Biochemist: The target is a DUF2824 family protein, possibly just one domain of it.

Target sequence: MHLVKLDDLEEINRIILNEHVQKDICDDPTQNEKVQNLGPHEWVGVVENDTTQGLFLLIKHNSIAIEIHTCLLPGLRGSKAIEAGKLILNLIFENHQKVISWIPENNRKAKLFAQMLGFQVEGINRASFLKDGKLLDQFLVGLTKGEYSCQ

Starting binder: QSAKELFAQMEKALEEFADLVLNSGKKLSKEKIFELFVDYFFGEDASPEDRKAAAKAFERFLDKYVGSN

Predicted structure:
């Protein structure tokens, strides 16, 4: 397993538009929407068995803090998800001090994934995610470099 | 019990375990969650044979309940 920079929208959309990814990560309005451009963000692919099987979207907040979004195909669940998570955290913490993410309260898979990587709940974004006609809260989860290094 | 009912009971037990871990609020490594999994399903005095069976079941639990999506 290793990381690669992604700059190919077709490959990004192949992962983002996957049925299993879409079901869990998209709110009702954005379901099945294509990514139209790379934007100012960094896209990092997870390569397993010579194919990109997941990605991370990295959104810079400032010189030391990054927001991360994670999209893994079914082949990268479980222990392989944790392996991928450690790879991206090792990369991020080379040059940054803090990682955050937003997790919809119904996404138990992502919440457990974050807990196993050492993330902590730092707040709640109330009624911020529309899913199945319901407004859900989102957990703000965060991890510092110091916390990660002491695991 | 029917096979359908047995599978439903196992699914419910796995969901209850996932809830226990999620609600703990603790930083839990894979190894730590495995020890909790063994204690929950096999008890504190699980045999080496029980732990081998638990390891297989635990990887299936992780595949179902751990992911970014």
């Amino acid at each position: 397993m290793h990381l690669v920079k992604l700059d190919d929208l077709e490959e990004i959309n192949r992962i983002i538009l996957n049925e299993h990814v879409q079901k869990d990560i998209c709110d009702d309005p954005t379901q099945n929407e294509k990514v139209q451009n790379l934007g100012p963000h960094e896209w990092v692919g997870v390569v397993e068995n010579d194919t990109t099987q997941g990605l991370f979207l990295l959104i810079k907040h400032n010189s030391i803090a990054i927001e991360i979004h994670t999209c893994l195909l079914p082949g990268l669940r479980g222990s392989k998800a944790i392996e991928a998570g450690k790879l991206i955290l090792n990369l991020i913490f080379e040059n940054h001090q803090k990682v955050i993410s937003w997790i919809p309260e119904n996404n138990r898979k992502a919440k457990l994934f974050a807990q196993m990587l050492g993330f902590q709940v730092e707040g709640i974004n109330r009624a911020s995610f529309l899913k199945d006609g319901k407004l859900l809260d989102q957990f703000l989860v965060g991890l510092t470099k110091g916390e990660y290094s002491c695991q | 019990q029917s096979a359908k009912e047995l599978f439903a009971q196992m699914e419910k037990a796995l969901e209850e375990f996932a809830d226990l871990v999620l609600n703990s609020g603790k930083k839990l490594s894979k190894e730590k969650i495995f020890e909790l999994f063994v204690d929950y399903f096999f008890g504190e005095d699980a045999s080496p044979e029980d732990r081998k069976a638990a390891a297989k079941a635990f990887e299936r639990f992780l595949d179902k309940y751990v992911g970014s999506n």

Structural biologist: All structures and binding effects here are computed predictions, not experimental measurements.

Biochemist: What does the first trial, K27L+D39E+R51E, do to the binder?

Structural biologist: Loop residue K27 lies against the target's G118 and Q120; D39 and R51 have no steady target partners. The combination is predicted to be deleterious, so the starting design remains the incumbent. No reliable pose emerges to explain why.

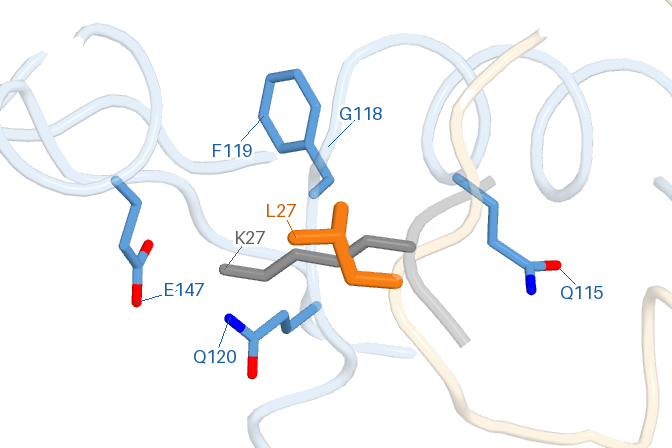
K27L near target G118 and Q120, with the old side chain gray, the new one orange and target residues blue. Dashes in these pictures mark polar contacts in a single prediction; only those that persist from model to model count as bonds in the text.

Biochemist: And D19L+K27R+K64F?

Structural biologist: Besides K27, this changes D19 in helix 2, salt-bridged to target R108, and K64 in helix 4, which grazes target K109. It is expected to hurt and is dropped. The pose is uncertain, but leucine cannot form that salt bridge, which may contribute.

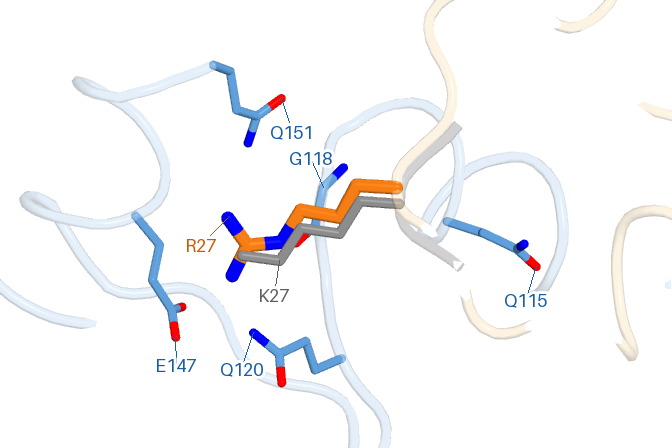
K27R near target G118, Q120 and E147.

Biochemist: What about E11P?

Structural biologist: E11, in helix 2, makes no lasting target contact. The substitution is predicted to be neutral and is not kept. Without a dependable pose, this says little about how the helix tolerates proline.

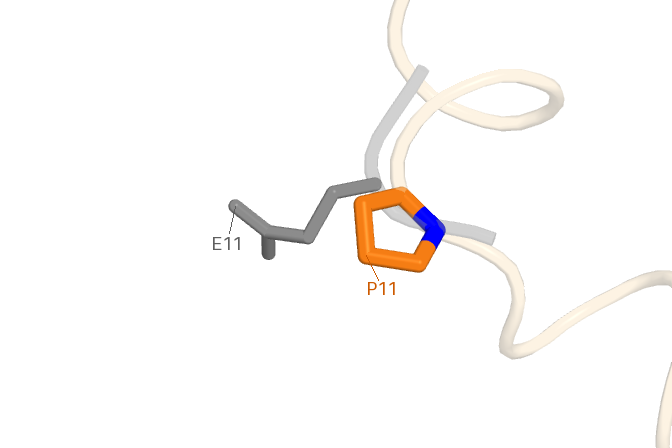
E11P, with no target residue close enough to draw.

Biochemist: What happens with I33G?

Structural biologist: I33, in helix 3, rests on target M116. The modelled interaction gets much stronger, making this the incumbent. G33 hardly reaches M116, but binder L28 now packs there and forms a backbone hydrogen bond with target Q115, while binder K27 gains a salt bridge to target E147. Binder K30 and L62 lose their packing on M116, and F61 leaves target L112. Removing the branched side chain probably lets the preceding loop settle against the target.

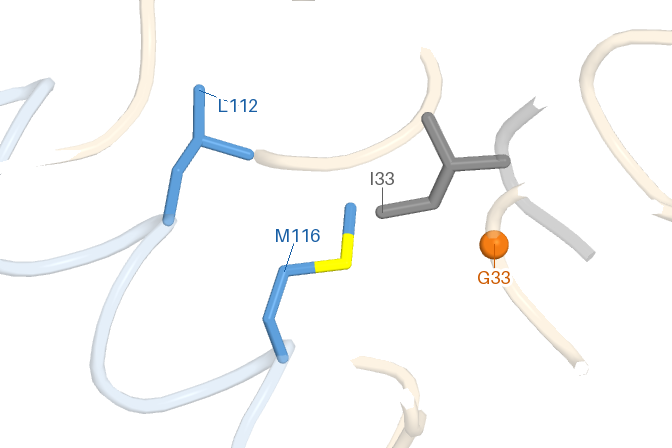
I33G beside target L112 and M116.

Biochemist: How does S29L+G67L fare on that background?

Structural biologist: Loop residue S29 brushes target Q115, M116 and Q151, and G67, in the binder's tail, makes backbone hydrogen bonds with target K109 and A110. The pair is predicted to impair binding severely and is discarded. It cannot be placed confidently; leucine may crowd the tail's close approach.

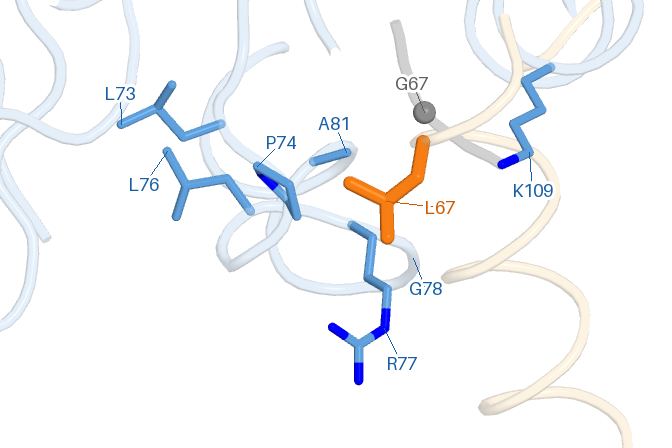
G67L overlaid on the earlier pose, near target R77, G78 and K109.

Biochemist: And G25S+L62F+D63S?

Structural biologist: Loop residue G25 skims target Q115. In helix 4, L62 sits against target G78 and I82, and D63 against R77. The modelled interaction gets much weaker, so the incumbent stays. The binder adopts a different pose, with S25 hydrogen-bonded to target K86 and neither F62 nor S63 engaged. Phenylalanine may fit poorly in leucine's place, though its effect is not isolated.

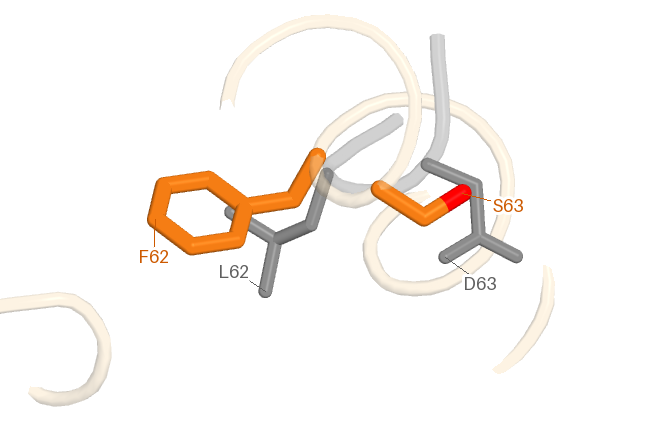
L62F+D63S with the old binder laid onto the new pose and no target residue close enough to draw.

Biochemist: What does S24F do?

Structural biologist: S24, in the loop after helix 2, only grazes target Q115. This is expected to hurt badly and is dropped. No trustworthy pose results; perhaps the loop cannot accommodate an aromatic ring.

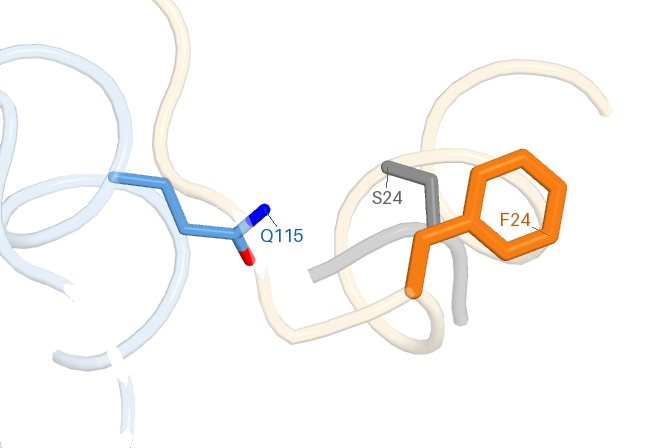
S24F overlaid on the earlier pose, near target Q115.

Biochemist: What about V21L+K27L?

Structural biologist: V21, in helix 2, contacts target L112 and makes a backbone hydrogen bond to Q115; K27 meets target G118, Q120 and E147. The pair is predicted to improve binding and becomes the incumbent. L21 keeps valine's contacts, while L27 retains only Q120. Binder L28 trades backbone bonds to target Q115 and G118 for packing on Q115, and binder K26 loses its bond to Q115. Meanwhile K30 gains a backbone bond to target M116, and E31 a salt bridge to target K86. Better seating of helix 3 may explain the gain, but neither substitution can be credited alone.

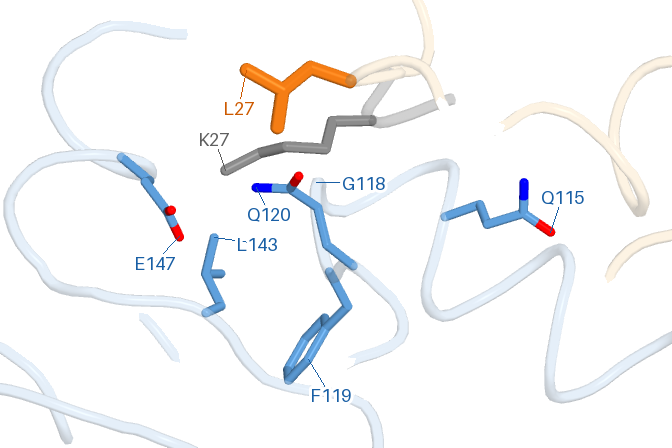
K27L near target G118, Q120 and E147.

Biochemist: And L22D+K30Y+G67W?

Structural biologist: L22, in helix 2, lies across target R108, K111 and L112. K30 hydrogen-bonds to target S79 and M116 and touches I82, while G67 bonds to target K109. The set is predicted to be strongly deleterious and is not kept. D22 forms a salt bridge with K111 but leaves L112, Y30 loses S79, and W67 contacts target H20, R77 and K109 without the backbone bond. The new contacts apparently cannot replace the old.

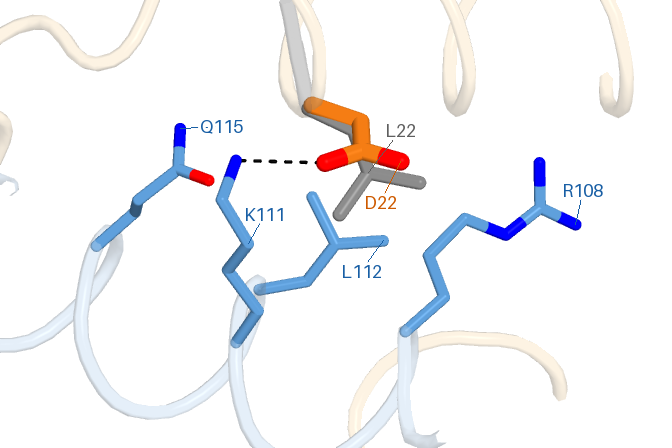
L22D among target R108, K111 and L112.

Biochemist: What about L22S alone?

Structural biologist: It replaces the same leucine on target R108, K111 and L112. Predicted binding is about unchanged, and the incumbent stays. Serine still touches R108 and L112 and preserves the backbone bond to K111. Binder A18 and Y65 pick up R108, although E31 loses its salt bridge. Leucine's bulk seems dispensable here.

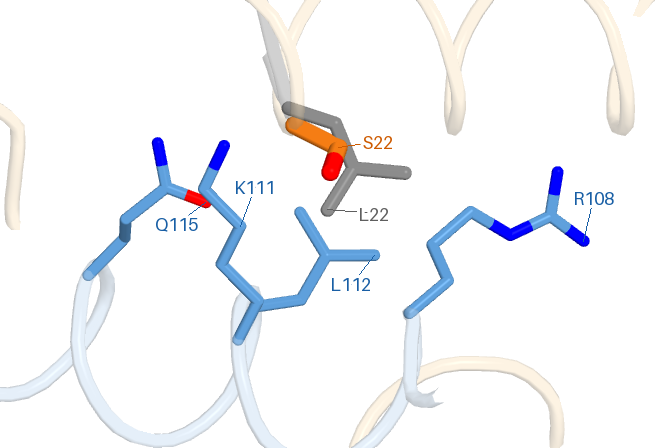
L22S among target R108, K111 and L112.

Biochemist: How does E31Y+D63F fare?

Structural biologist: E31 pairs with target K86, and D63 now lightly touches target R77, G78 and S79. The modelled interaction gets far weaker, and the variant is dropped. Its placement is unresolved, but removing two acids near basic target residues could be costly.

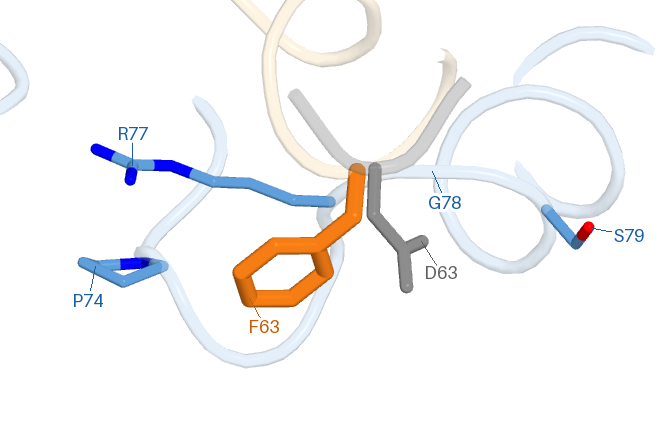
D63F near target R77, G78 and S79.

Biochemist: And Y65G+S68M?

Structural biologist: Y65, in helix 4, brushes target R108, K109 and L112. S68 nestles against target T70, C71 and L72, hydrogen-bonding to the L72 backbone. The pair is expected to hurt greatly and is rejected. With no reliable pose, I can only suggest that glycine loosens the helix or that methionine sacrifices serine's bond.

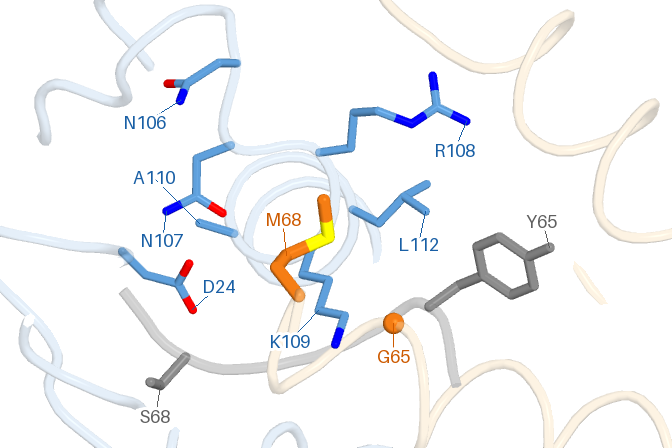
Y65G+S68M overlaid on the earlier pose, near target D24, R108 and K109.

Biochemist: What does D63I do by itself?

Structural biologist: D63 sits at the edge of target R77, G78 and S79. Isoleucine is predicted to impair binding, so aspartate stays. I63 packs against R77 and binder L27 and E59 gain contacts, but V66 loses its packing and backbone bond with target G78, and L28 leaves target M116. Aspartate may better suit the nearby arginine and help position the tail.

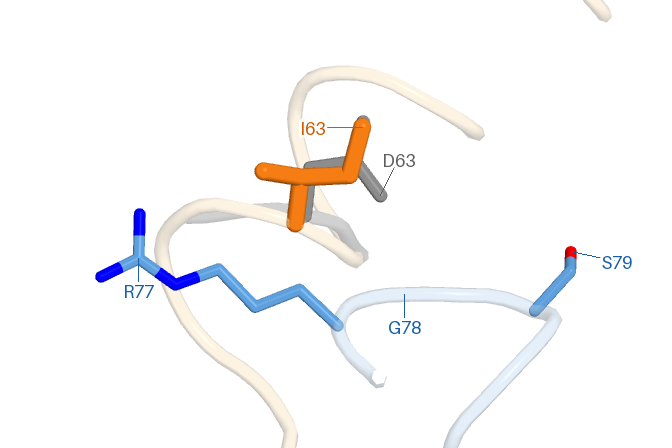
D63I beside target R77, G78 and S79.

Biochemist: What about M10D+S29N+E44P?

Structural biologist: All are loop positions, and only S29 reaches the target, grazing Q115, M116 and Q151. The combination is predicted to be beneficial and becomes the incumbent. N29 adds a faint touch on target G118, while D10 and P44 remain unengaged. The contacts do not explain the gain.

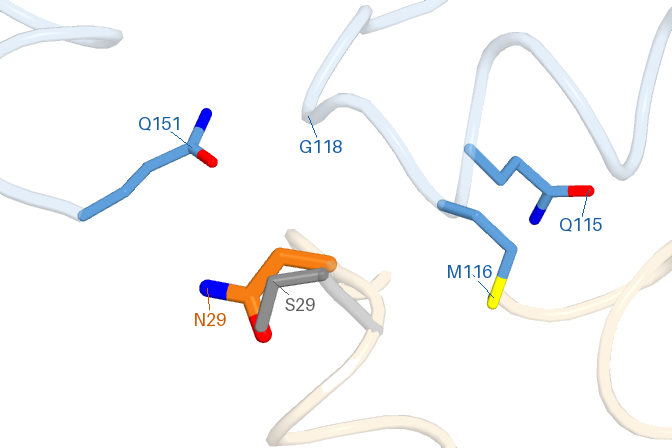
S29N near target Q115, M116, G118 and Q151.

Biochemist: And G67V+N69L?

Structural biologist: G67 bonds to the backbone of target K109, and N69 rests on target D24. The modelled interaction gets weaker, so neither is kept. V67 packs against K109 but shifts its backbone bond to target A110; L69 stays on D24. The shift, or a nonpolar side chain beside an acid, may be responsible.

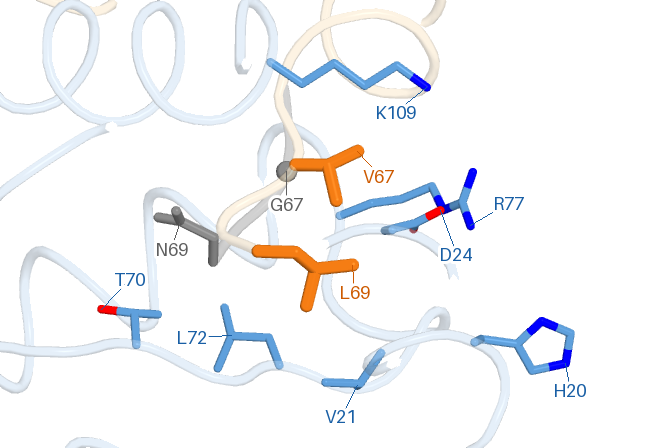
G67V+N69L near target D24, R77 and K109.

Biochemist: What happens with E31K+V38E?

Structural biologist: Both are in helix 3, where E31 pairs with target K86 and V38 has no steady target contact. This is predicted to be highly deleterious and is discarded. No pose is convincing, though repulsion between the two lysines is plausible.

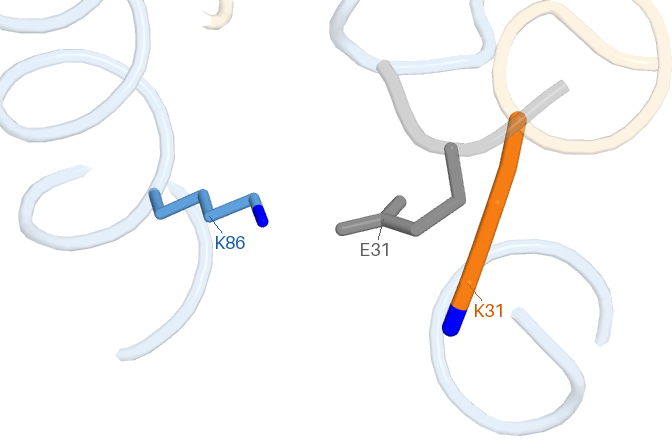
E31K overlaid on the earlier pose, near target K86.

Biochemist: How about D63W+V66I?

Structural biologist: D63 borders target R77. Tail residue V66 fits against target G78, I82, L112 and F113, with a backbone bond to G78. The pair is expected to hurt, leaving the incumbent in place. W63 lies on R77, and I66 keeps the packing but loses the bond. Binder S68 gains a hydrogen bond to target N107, and N69 leaves target D24 for S101 and W102. As with D63I, losing the G78 bond may matter.

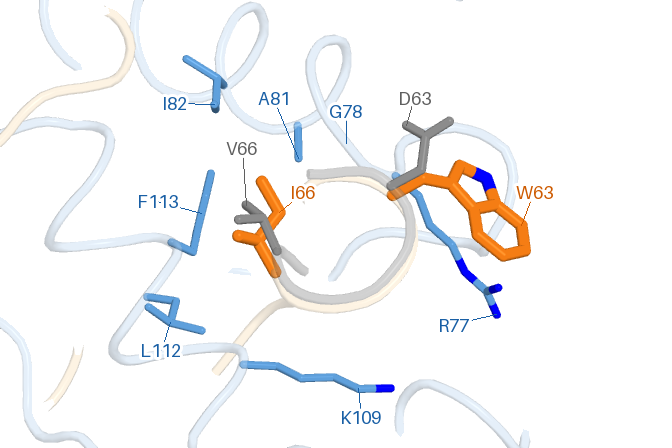
D63W+V66I near target R77, G78, I82 and F113.

Biochemist: And A18Q+E59H?

Structural biologist: A18, in helix 2, just reaches target R108 and L112; E59, in helix 4, hydrogen-bonds to target S79. These are predicted to impair binding and are dropped. Q18 bonds to R108 and packs against L112, but H59 only grazes S79, and binder K30 also loses its bond there. The losses at S79 probably outweigh the gains.

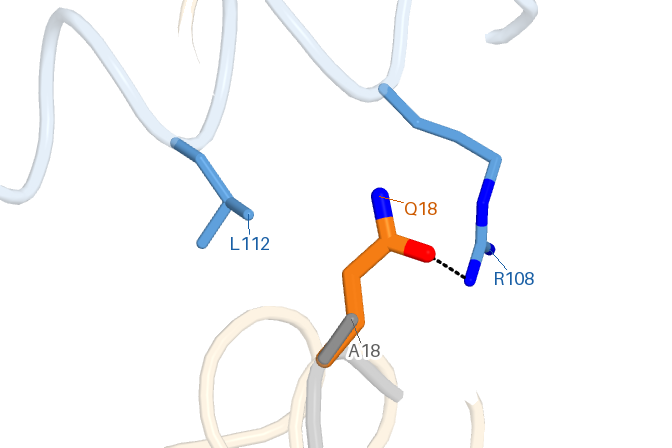
A18Q beside target R108 and L112.

Biochemist: What about A18M+L22F+K30Q?

Structural biologist: A18 and L22 face target R108 and L112, with L22 also on K111, while K30 meets target S79, I82 and M116. The modelled interaction gets much weaker, and the incumbent stands. M18 packs against R108 and L112, F22 exchanges L112 for target F139, and Q30 bonds to target K86 instead of S79. Losing S79 is again a suspect, as is the added bulk on helix 2.

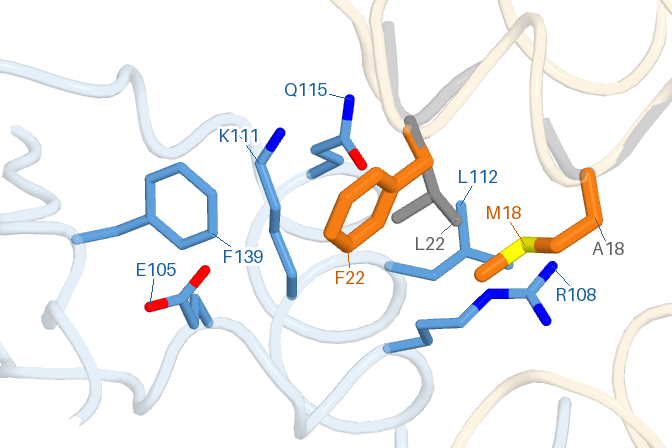
A18M+L22F near target R108, L112 and F139.

Biochemist: Which design comes out best overall?

Structural biologist: The one carrying M10D+V21L+K27L+S29N+I33G+E44P, which has a confidently modelled interface and is predicted to bind far better than the start.

Final binder: QSAKELFAQDEKALEEFADLLLNSGKLLNKEKGFELFVDYFFGPDASPEDRKAAAKAFERFLDKYVGSN

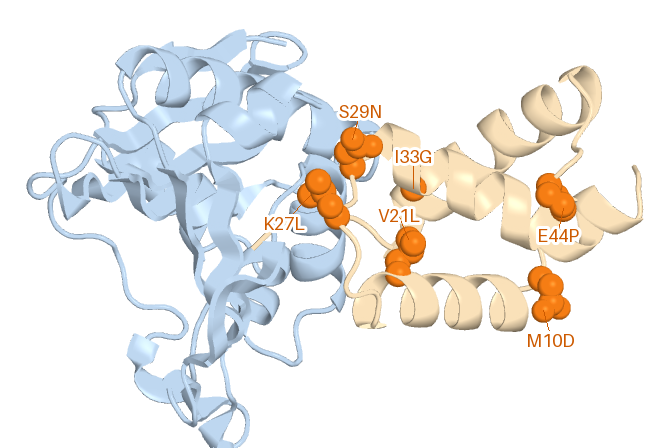
The final complex, with the target pale blue, the binder pale orange and side chains that differ from the start as orange spheres.

Biochemist: So what does this target want from a binder?

Structural biologist: The predictions favor aliphatic side chains at binder positions 21, 62 and 66, covering the target's I82, L112, F113 and M116, with leucines at 27 and 28 against target Q120 and Q115. Glycine at 33 is the clearest single gain, and position 22 accepts leucine or serine. Around this patch they favor polar partners: binder D19 for target R108, E31 for target K86, K30 and E59 for target S79, and D63 near target R77. In the tail, V66 and the small G67 and S68 supply hydrogen bonds to the target's backbone.

The predictions argue against phenylalanine at 24 and isoleucine at 63. They also disfavor enlarging 67 or 68 and giving up the polar pairings, although that evidence comes from combined substitutions, and E31's salt bridge disappears in one neutral variant. Extra contacts from larger side chains are not expected to help when existing hydrogen bonds at target G78 or S79 are lost.